Interviewer: The target is an acyl-CoA thioesterase domain-containing protein from Henriciella sp.: MTKDAGLTDSLPDLQIKAPGDAVAKLPEGADESVLSALIIRAMQAHADSLAEARQARTVSVSLDMTGKPFAGGEVSLRSKVDRQTRTIIFMGGELCVQGDVIQKATAIFRLTEAG

The starting binder is an antibody Fv, numbered sequentially along each chain: VH: QVQLQQSGAELVKPGASVKLSCTPSGFKPKSIVIQWVKQRPEQGLEWIGRIYIQYNDEKYDPKFQGKATITADTSSNTAYLQLSSLTSEDTAVYYCASSDGKGYDDGDLGYWGQGTTVTVSS VL: DIEMTQSPSSLGVSVGEKVTMSCKSSQNLRNEYDGDIGLAWYQQKPGQSPKLLIYWADTRASGVPDRFTGTGSGTDFTLTISSVKAEDLAVYYCQQGFSGVLTFGAGTKLELK

Computed backbone of the complex, before any changes:
């Protein structure tokens, strides 16, 4: 059964090991847009784990490629809370392939009441 | 009730190390940030660093790098401050402090431990 | 690094007087994402742990009497005690938490004349 191409439909599965710690398998030939989608999803999952009864909504994301080459294989996604206020989470993230940092990210989330 | 319980007073010799503890109670068993603050006799407050217990993620004031080591045990929600190569300048009260996470920013310290006095005697 | 400068270093007062003390930061403490100002005030009485009085520059913490007022924005902040009581004799510290590291001012000691 063939599906229409959408970024979400073509993304590797993201396995959450713990808050701020996720992995995925990167297919051969994946480009930088796949990496960007993975780190954004990983940071969102981390922010969701902090939101409890609230909702973590993205305010901004900034992505920097390091310029290092990469190939398919296991991807490690790590994120940390840089600072948290009552309603704002500031988060940093890194995507690594085979020990090399390929992409760095920062994100800001707003915690809002659900509904 | 939210409380921060600190370990007891320490009398130590120069050159030794000491490890202080801070145990939150009444906080949710989640992302707890513990701030460590030094106060020498008759002096002001100095921020040493903080740790997000859940991530074991610490940050230090540069003045305390090499002097202080902040760690945590996530299973007991306990934060630790280790001070190494003690000198008379390390004689102080050491506080742990935290926000409640609901009504304040992480840096707005609504809860303080009772303080641990460390005395370095020659 | 954000520097915090408090003045005066000490202040003599009589019970019932209005008192003001200043705190200045080397940079703006307003968080552009939520509008909150990363400036807090603490009271420390002899032999006690510090106590949070004011957060967000002007918001009283729970249980703090309304004679304590924080004002200011940007880089210039003031703590005012409208009518000093004997129990207010303490050292007062301002603190920035804007940058994710904390910086305390040197303190203002409030003492009886």
């Amino acid at each position: 059964m063939t599906k229409d191409a959408g970024l979400t439909d073509s993304l590797p599965d993201l396995q959450i090991k713990a808050p701020g710690d996720a992995v995925a398998k990167l297919p051969e030939g994946a480009d930088e847009s796949v990496l960007s989608a993975l780190i954004i999803r990983a940071m969102q999952a981390h922010a969701d784990s902090l939101a409890e009864a609230r909702q973590a909504r993205t305010v901004s994301v900034s992505l920097d490629m390091t310029g290092k080459p990469f190939a398919g294989g296991e991807v490690s996604l790590r994120s940390k809370v840089d600072r948290q206020t009552r309603t704002i989470i500031f988060m940093g993230g890194e995507l690594c392939v085979q020990g090399d940092v390929i992409q760095k990210a920062t994100a800001i989330f707003r915690l809002t009441e659900a509904g | 009730q939210v409380q921060l319980q600190q370990s007891g007073a320490e009398l130590v010799k120069p050159g030794a190390s000491v490890k202080l503890s801070c145990t939150p109670s009444g906080f949710k068993p989640k992302s707890i940030v513990i701030q460590w603050v030094k106060q020498r006799p008759e002096q002001g407050l100095e921020w040493i660093g903080r740790i997000y217990i859940q991530y074991n993620d610490e940050k230090y004031d540069p003045k305390f790098q090499g002097k202080a080591t902040i760690t945590a045990d996530t299973s007991s929600n306990t934060a630790y401050l280790q001070l190494s190569s003690l000198t008379s300048e390390d004689t102080a009260v050491y506080y742990c402090a935290s926000s409640d996470g609901k009504g304040y920013d992480d840096g707005d310290l609504g809860y303080w431990g009772q303080g641990t006095t460390v005395t370095v005697s020659s | 690094d954000i520097e915090m400068t408090q003045s005066p270093s000490s202040l003599g007062v009589s019970v019932g007087e209005k008192v003001t003390m200043s705190c200045k930061s080397s940079q703006n403490l307003r968080n552009e994402y939520d509008g909150d100002i990363g400036l807090a005030w603490y009271q420390q009485k002899p032999g006690q742990s510090p106590k949070l009085l004011i957060y967000w520059a002007d918001t009283r913490a729970s249980g703090v009497p309304d004679r304590f007022t924080g004002t200011g924005s940007g880089t210039d902040f003031t703590l005012t005690i409208s009518s000093v009581k004997a129990e207010d004799l303490a050292v007062y510290y301002c603190q920035q938490g804007f940058s994710g590291v904390l910086t305390f001012g040197a303190g203002t000691k409030l003492e009886l004349k």

How does it sit?

Designer: CDR-H2 lies against target P19, H46, K80 and V81, while CDR-H3 hydrogen-bonds to the backbone of target Q84 and R86. Light Y33 rests on a hydrophobic patch of target V59, I88, F90 and I108. All structures and binding effects here come from computation, not measurement.

Interviewer: Does heavy Q54→W weaken the interaction?

Designer: No, the predicted interaction is essentially unaffected. This CDR-H2 glutamine only grazes target P19, and tryptophan finds no lasting partner. The starting design remains the reference.

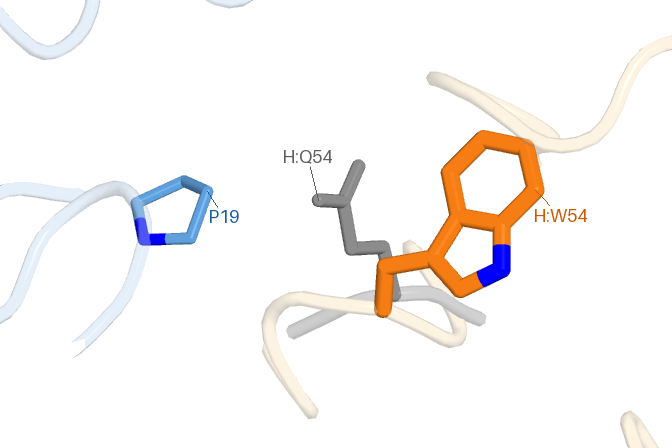
Heavy Q54→W near target P19, with the old side chain gray, the new one orange and target residues blue. The close-ups each come from a single predicted structure, whose polar contacts are dashed; the discussion ignores those that don't recur across predictions.

Interviewer: Would heavy K30→R, K102→S and D106→S with light D34→Q disrupt binding?

Designer: Yes, predicted binding suffers, so the reference stays. Heavy D106 normally hydrogen-bonds to target Q84, and light D34 to target T85. This design cannot be placed reliably, leaving the responsible swap unclear.

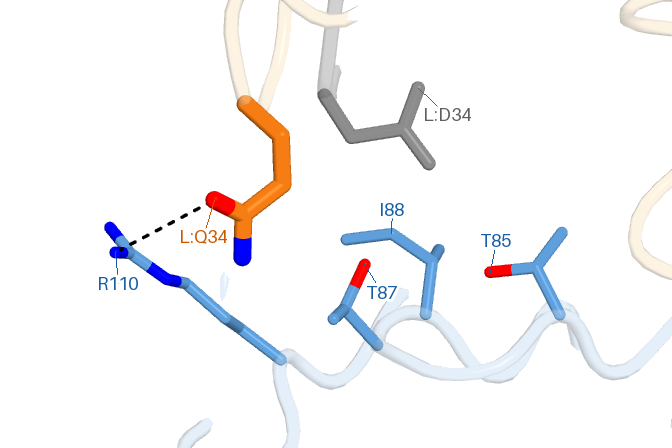
Light D34→Q with target T85, T87, I88 and R110.

Interviewer: Should I prioritize heavy G101→L?

Designer: Yes, predicted binding rises, and this becomes the reference. The CDR-H3 glycine has no steady contact, whereas leucine brushes target R54, Q84 and R86. Heavy K59 also gains a hydrogen bond to the target D82 backbone. Leucine may fill space or steady the loop.

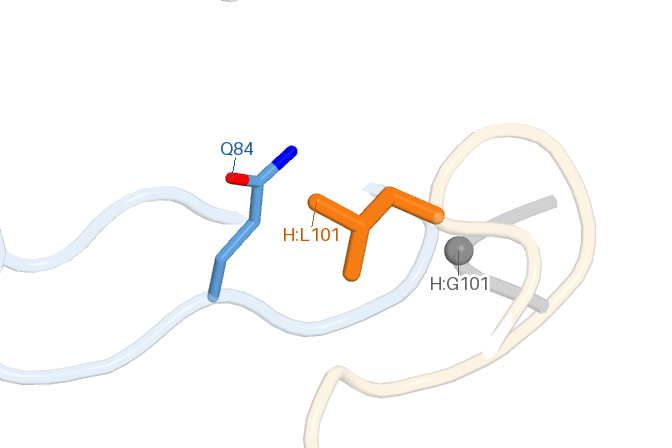
Heavy G101→L beside target Q84.

Interviewer: Should heavy K102→D with D105→R bind worse than the reference?

Designer: Yes, it is predicted to be worse, so we drop it. Heavy 102 loses its faint contact with target R54 and R86. Heavy 105 still meets target T85 but loses its bond to the R86 backbone. Arginine may be unwelcome near those target arginines, though either swap could be responsible.

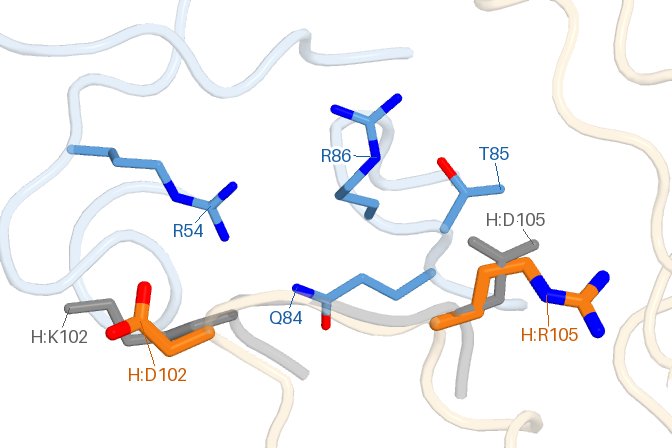
Heavy D105→R and K102→D with target R54, Q84, T85 and R86.

Interviewer: Would heavy D57→F hurt how the binder sticks?

Designer: Yes, it's predicted to hurt badly, and is discarded. The CDR-H2 aspartate lies against target K80 and hydrogen-bonds to the V81 backbone. Phenylalanine yields no dependable pose, perhaps because this spot needs a small, polar, preferably acidic group.

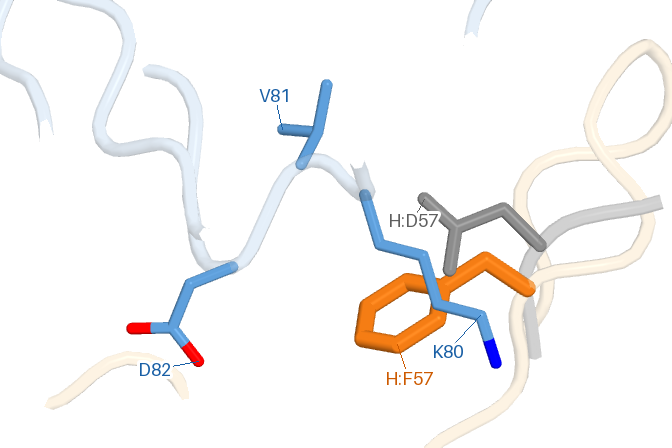
Heavy D57→F with target K80, V81 and D82.

Interviewer: Does light D34→T weaken the interaction?

Designer: Yes, it weakens the modelled interaction, so aspartate stays. Threonine keeps the contact with target I88 but loses the hydrogen bonds to T85 and T87. The CDR-L1 carboxylate seems better suited to that loop's hydroxyls.

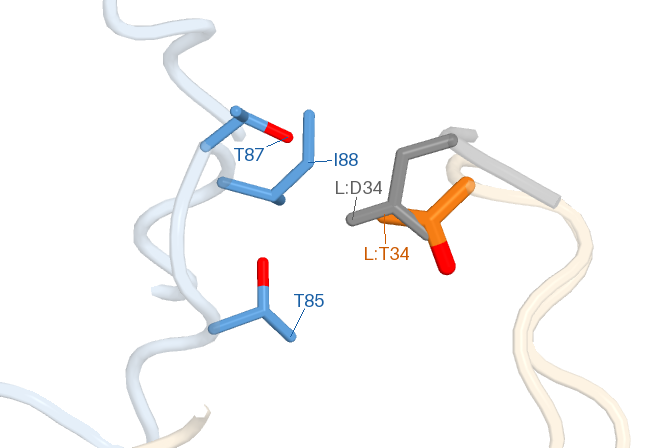
Light D34→T with target T85, T87 and I88.

Interviewer: Would heavy S31→N disrupt binding?

Designer: No, it enhances predicted binding and becomes the reference. This CDR-H1 position keeps its backbone bond to target E52, and the longer amide reaches target Q84. Heavy Y55 also gains backbone partners in target S49 and L50, suggesting a snugger fit against the helix.

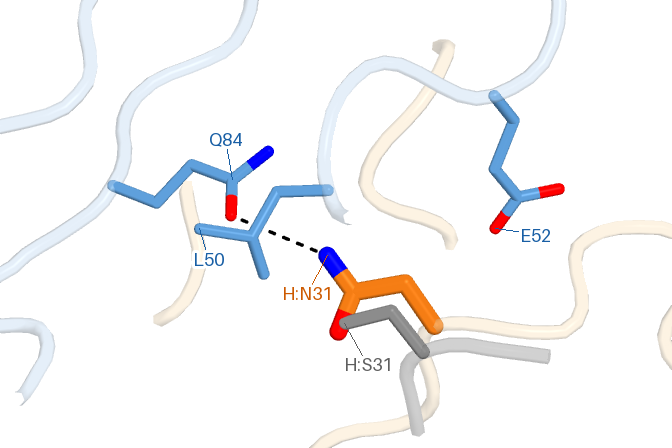
Heavy S31→N with target L50, E52 and Q84.

Interviewer: Should I prioritize heavy K30→N, N31→T, L101→N and D105→Q together?

Designer: No, deprioritize that design; predicted binding falls sharply. Bonds from heavy 30 and 31 to target E52 disappear, as do those to target Q84 and R86 from heavy 31 and 105. Heavy 101 loses contact, and heavy Y55 leaves target S49. The blame cannot be divided.

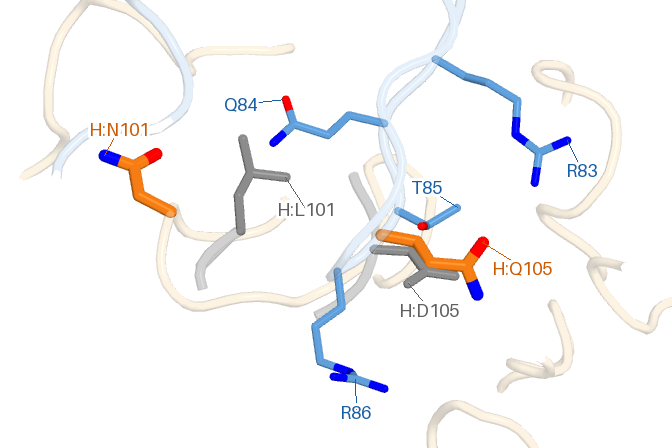
Heavy D105→Q and L101→N with target R83, Q84, T85 and R86.

Interviewer: Should heavy K30→Y, L101→I and Y104→L with light G97→N bind worse than the reference?

Designer: Yes, far worse in the prediction, so it goes. Heavy I101 packs against target Q84 and heavy K102 gains a salt bridge to E52, but heavy 30 and N31 lose their hydrogen bonds to the target. Dislodging CDR-H1 may outweigh those gains.

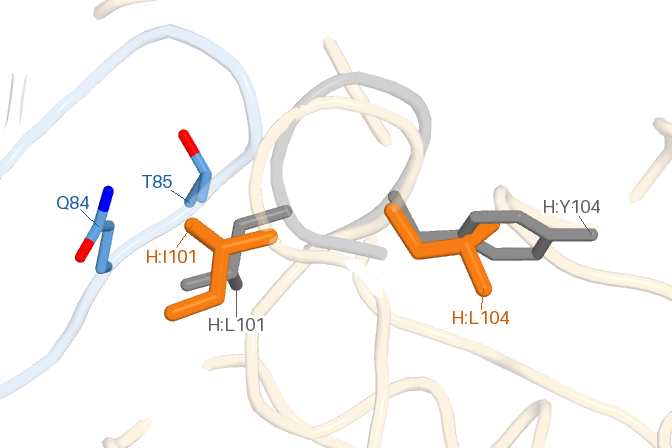
Heavy L101→I and Y104→L with target Q84 and T85.

Interviewer: Would light S99→T hurt?

Designer: No, likely no real effect on predicted binding, and serine stays. Either residue in this CDR-L3 spot only skims target R83. Heavy D105 and light G97 gain bonds to that arginine, while heavy E58 loses one to target K80.

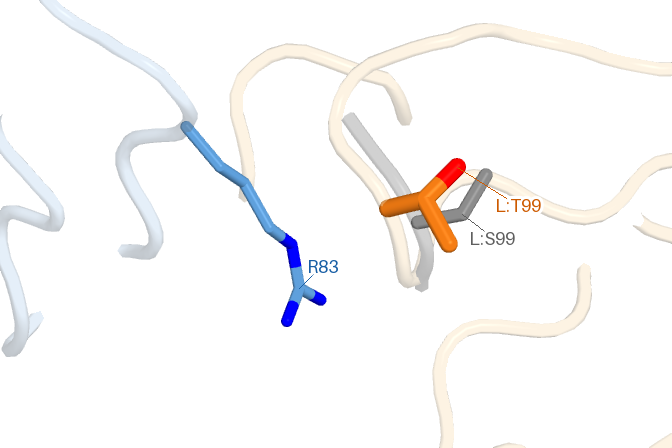
Light S99→T beside target R83.

Interviewer: Do heavy P29→S, Q54→R, Y104→L and D105→S weaken the interaction?

Designer: No, the predicted interaction tightens, giving a new reference. Heavy S29 offers target E52 a hydrogen bond that proline cannot, and heavy R54 bonds to target S49. Heavy N31 trades target Q84 for closer ties to S49, L50 and E52. Heavy L104 remains peripheral, and heavy S105 gives up the bond to target R86. The richer polar network around the helix may explain the gain, but no swap is isolated.

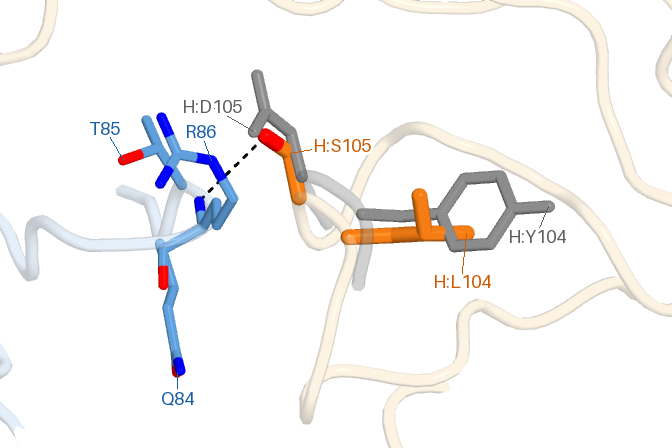
Heavy D105→S and Y104→L with target Q84, T85 and R86.

Interviewer: Would heavy S29→L with R50→K disrupt binding?

Designer: Yes, predicted binding is severely disrupted, so neither is kept. Leucine cannot hydrogen-bond to target E52, and lysine shifts the CDR-H2 backbone partner from target V81 to D82. Contacts with target S49 and L50 also slip, suggesting a wider loss of fit.

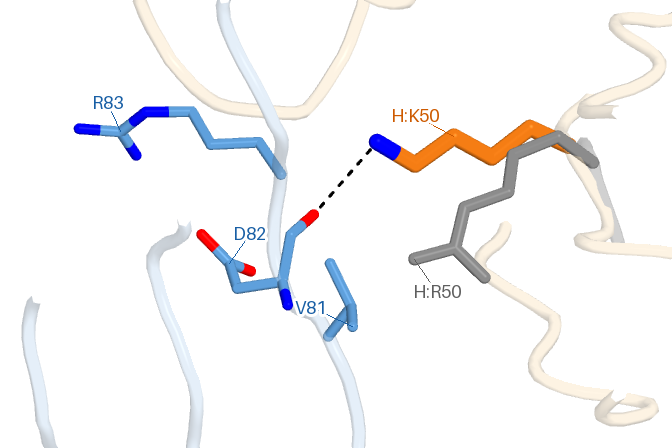
Heavy R50→K with target V81, D82 and R83.

Interviewer: Should I prioritize light F98→Y?

Designer: No particular reason; predicted binding is about unchanged, and the reference stands. Both residues bond to target R83 through their own backbone, so the added hydroxyl probably has little to do.

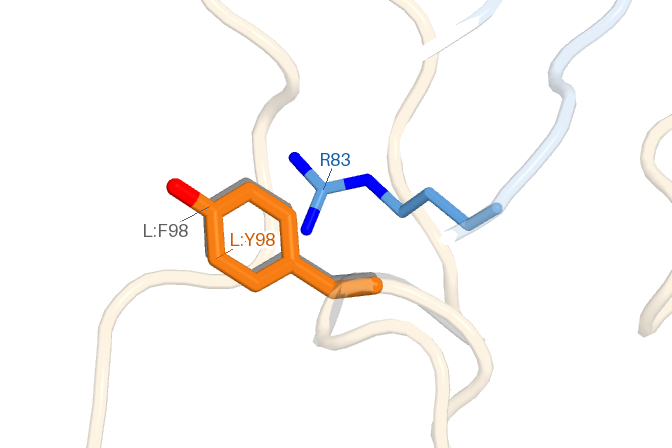
Light F98→Y beside target R83.

Interviewer: Should heavy Y55→H with N56→V bind worse than the reference?

Designer: No, about the same in the model, so we keep the reference. Histidine preserves most of tyrosine's packing and its bond to target S49, while valine drops a marginal contact with target R78. Heavy D57 gains a salt bridge to target K80, and heavy R54 loses its bond to S49.

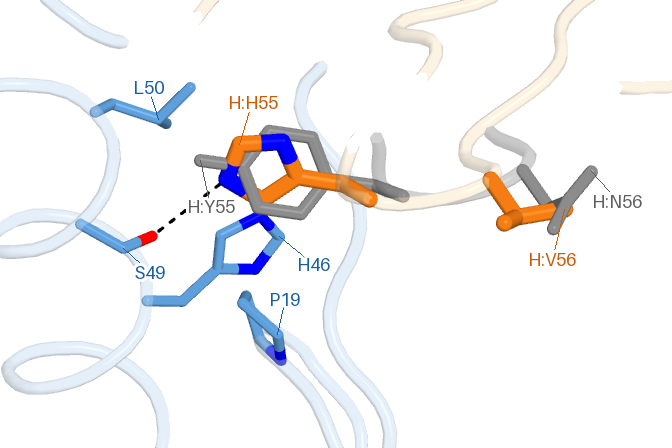
Heavy Y55→H and N56→V with target P19, H46, S49 and L50.

Interviewer: Would heavy Y52→N hurt?

Designer: Yes, it's predicted to hurt greatly, so tyrosine stays. Its CDR-H2 ring covers target L50 and V81, whereas asparagine hardly reaches L50. That hydrophobic surface appears to need a large side chain.

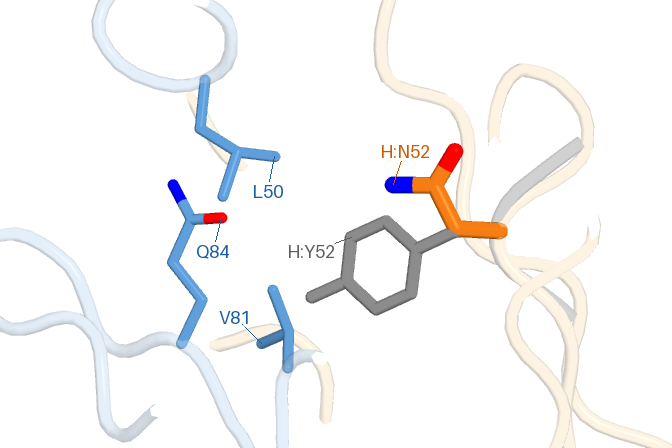
Heavy Y52→N with target L50, V81 and Q84.

Interviewer: Do heavy L101→D and S105→R with light D34→G and G100→A weaken the interaction?

Designer: Yes, the predicted interaction is much weaker, and the design is dropped. No trustworthy pose emerges. Glycine removes the carboxylate that bonds to target T85 and T87, a plausible cost, but the other swaps could contribute.

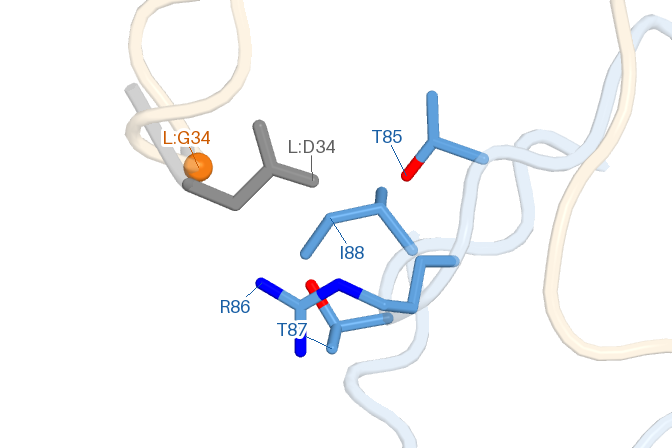
Light D34→G with target T85, R86, T87 and I88.

Interviewer: Would heavy Y55→S with light N31→E disrupt binding?

Designer: No, it enhances predicted binding and becomes the reference. Light N31 only brushes target T85 and F90; glutamate packs against both and forms a salt bridge with target R83. Heavy S55 keeps target P19 but gives up H46, S49 and L50. The new charge pairing may outweigh that loss, though neither swap appears alone.

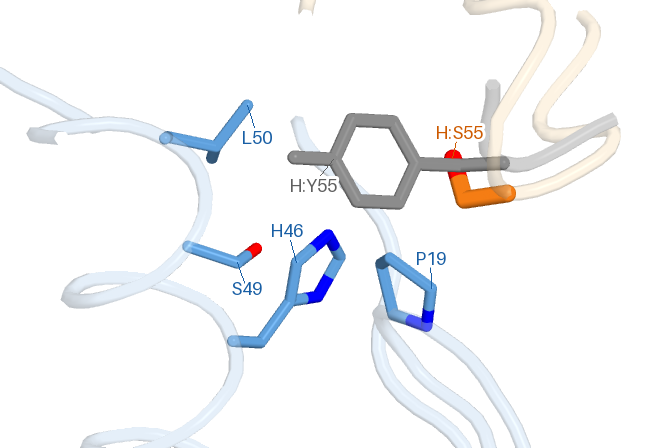
Heavy Y55→S with target P19, H46, S49 and L50.

Interviewer: Which design comes out best overall?

Designer: That last one, predicted to bind far better than the start. It carries heavy P29→S, S31→N, Q54→R, Y55→S, G101→L, Y104→L and D105→S, plus light N31→E: VH: QVQLQQSGAELVKPGASVKLSCTPSGFKSKNIVIQWVKQRPEQGLEWIGRIYIRSNDEKYDPKFQGKATITADTSSNTAYLQLSSLTSEDTAVYYCASSDLKGLSDGDLGYWGQGTTVTVSS VL: DIEMTQSPSSLGVSVGEKVTMSCKSSQNLREEYDGDIGLAWYQQKPGQSPKLLIYWADTRASGVPDRFTGTGSGTDFTLTISSVKAEDLAVYYCQQGFSGVLTFGAGTKLELK

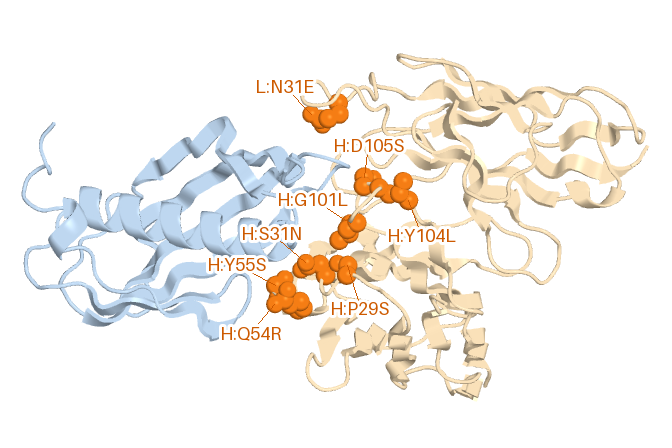
The final complex, with the target pale blue, the binder pale orange and side chains that differ from the start as orange spheres.

Interviewer: So what does this target want?

Designer: The predictions favor a large ring at heavy 52 over target L50 and V81, aspartate at heavy 57 beside target K80, and aspartate at light 34 for target T85 and T87. They favor asparagine at heavy 31 and leucine over glycine at heavy 101. On evidence from combined swaps, they also favor serine at heavy 29 for target E52 and glutamate at light 31 for target R83.

Light Y33 on the hydrophobic patch, heavy R50 at target V81 and heavy D106 at target Q84 persist, though none is tested alone. Heavy 55 and light 98 and 99 look tolerant. The predictions argue against shrinking heavy Y52, putting a bulky hydrophobe at heavy 57, removing the light 34 carboxylate, or making combinations that pull CDR-H1 off target E52.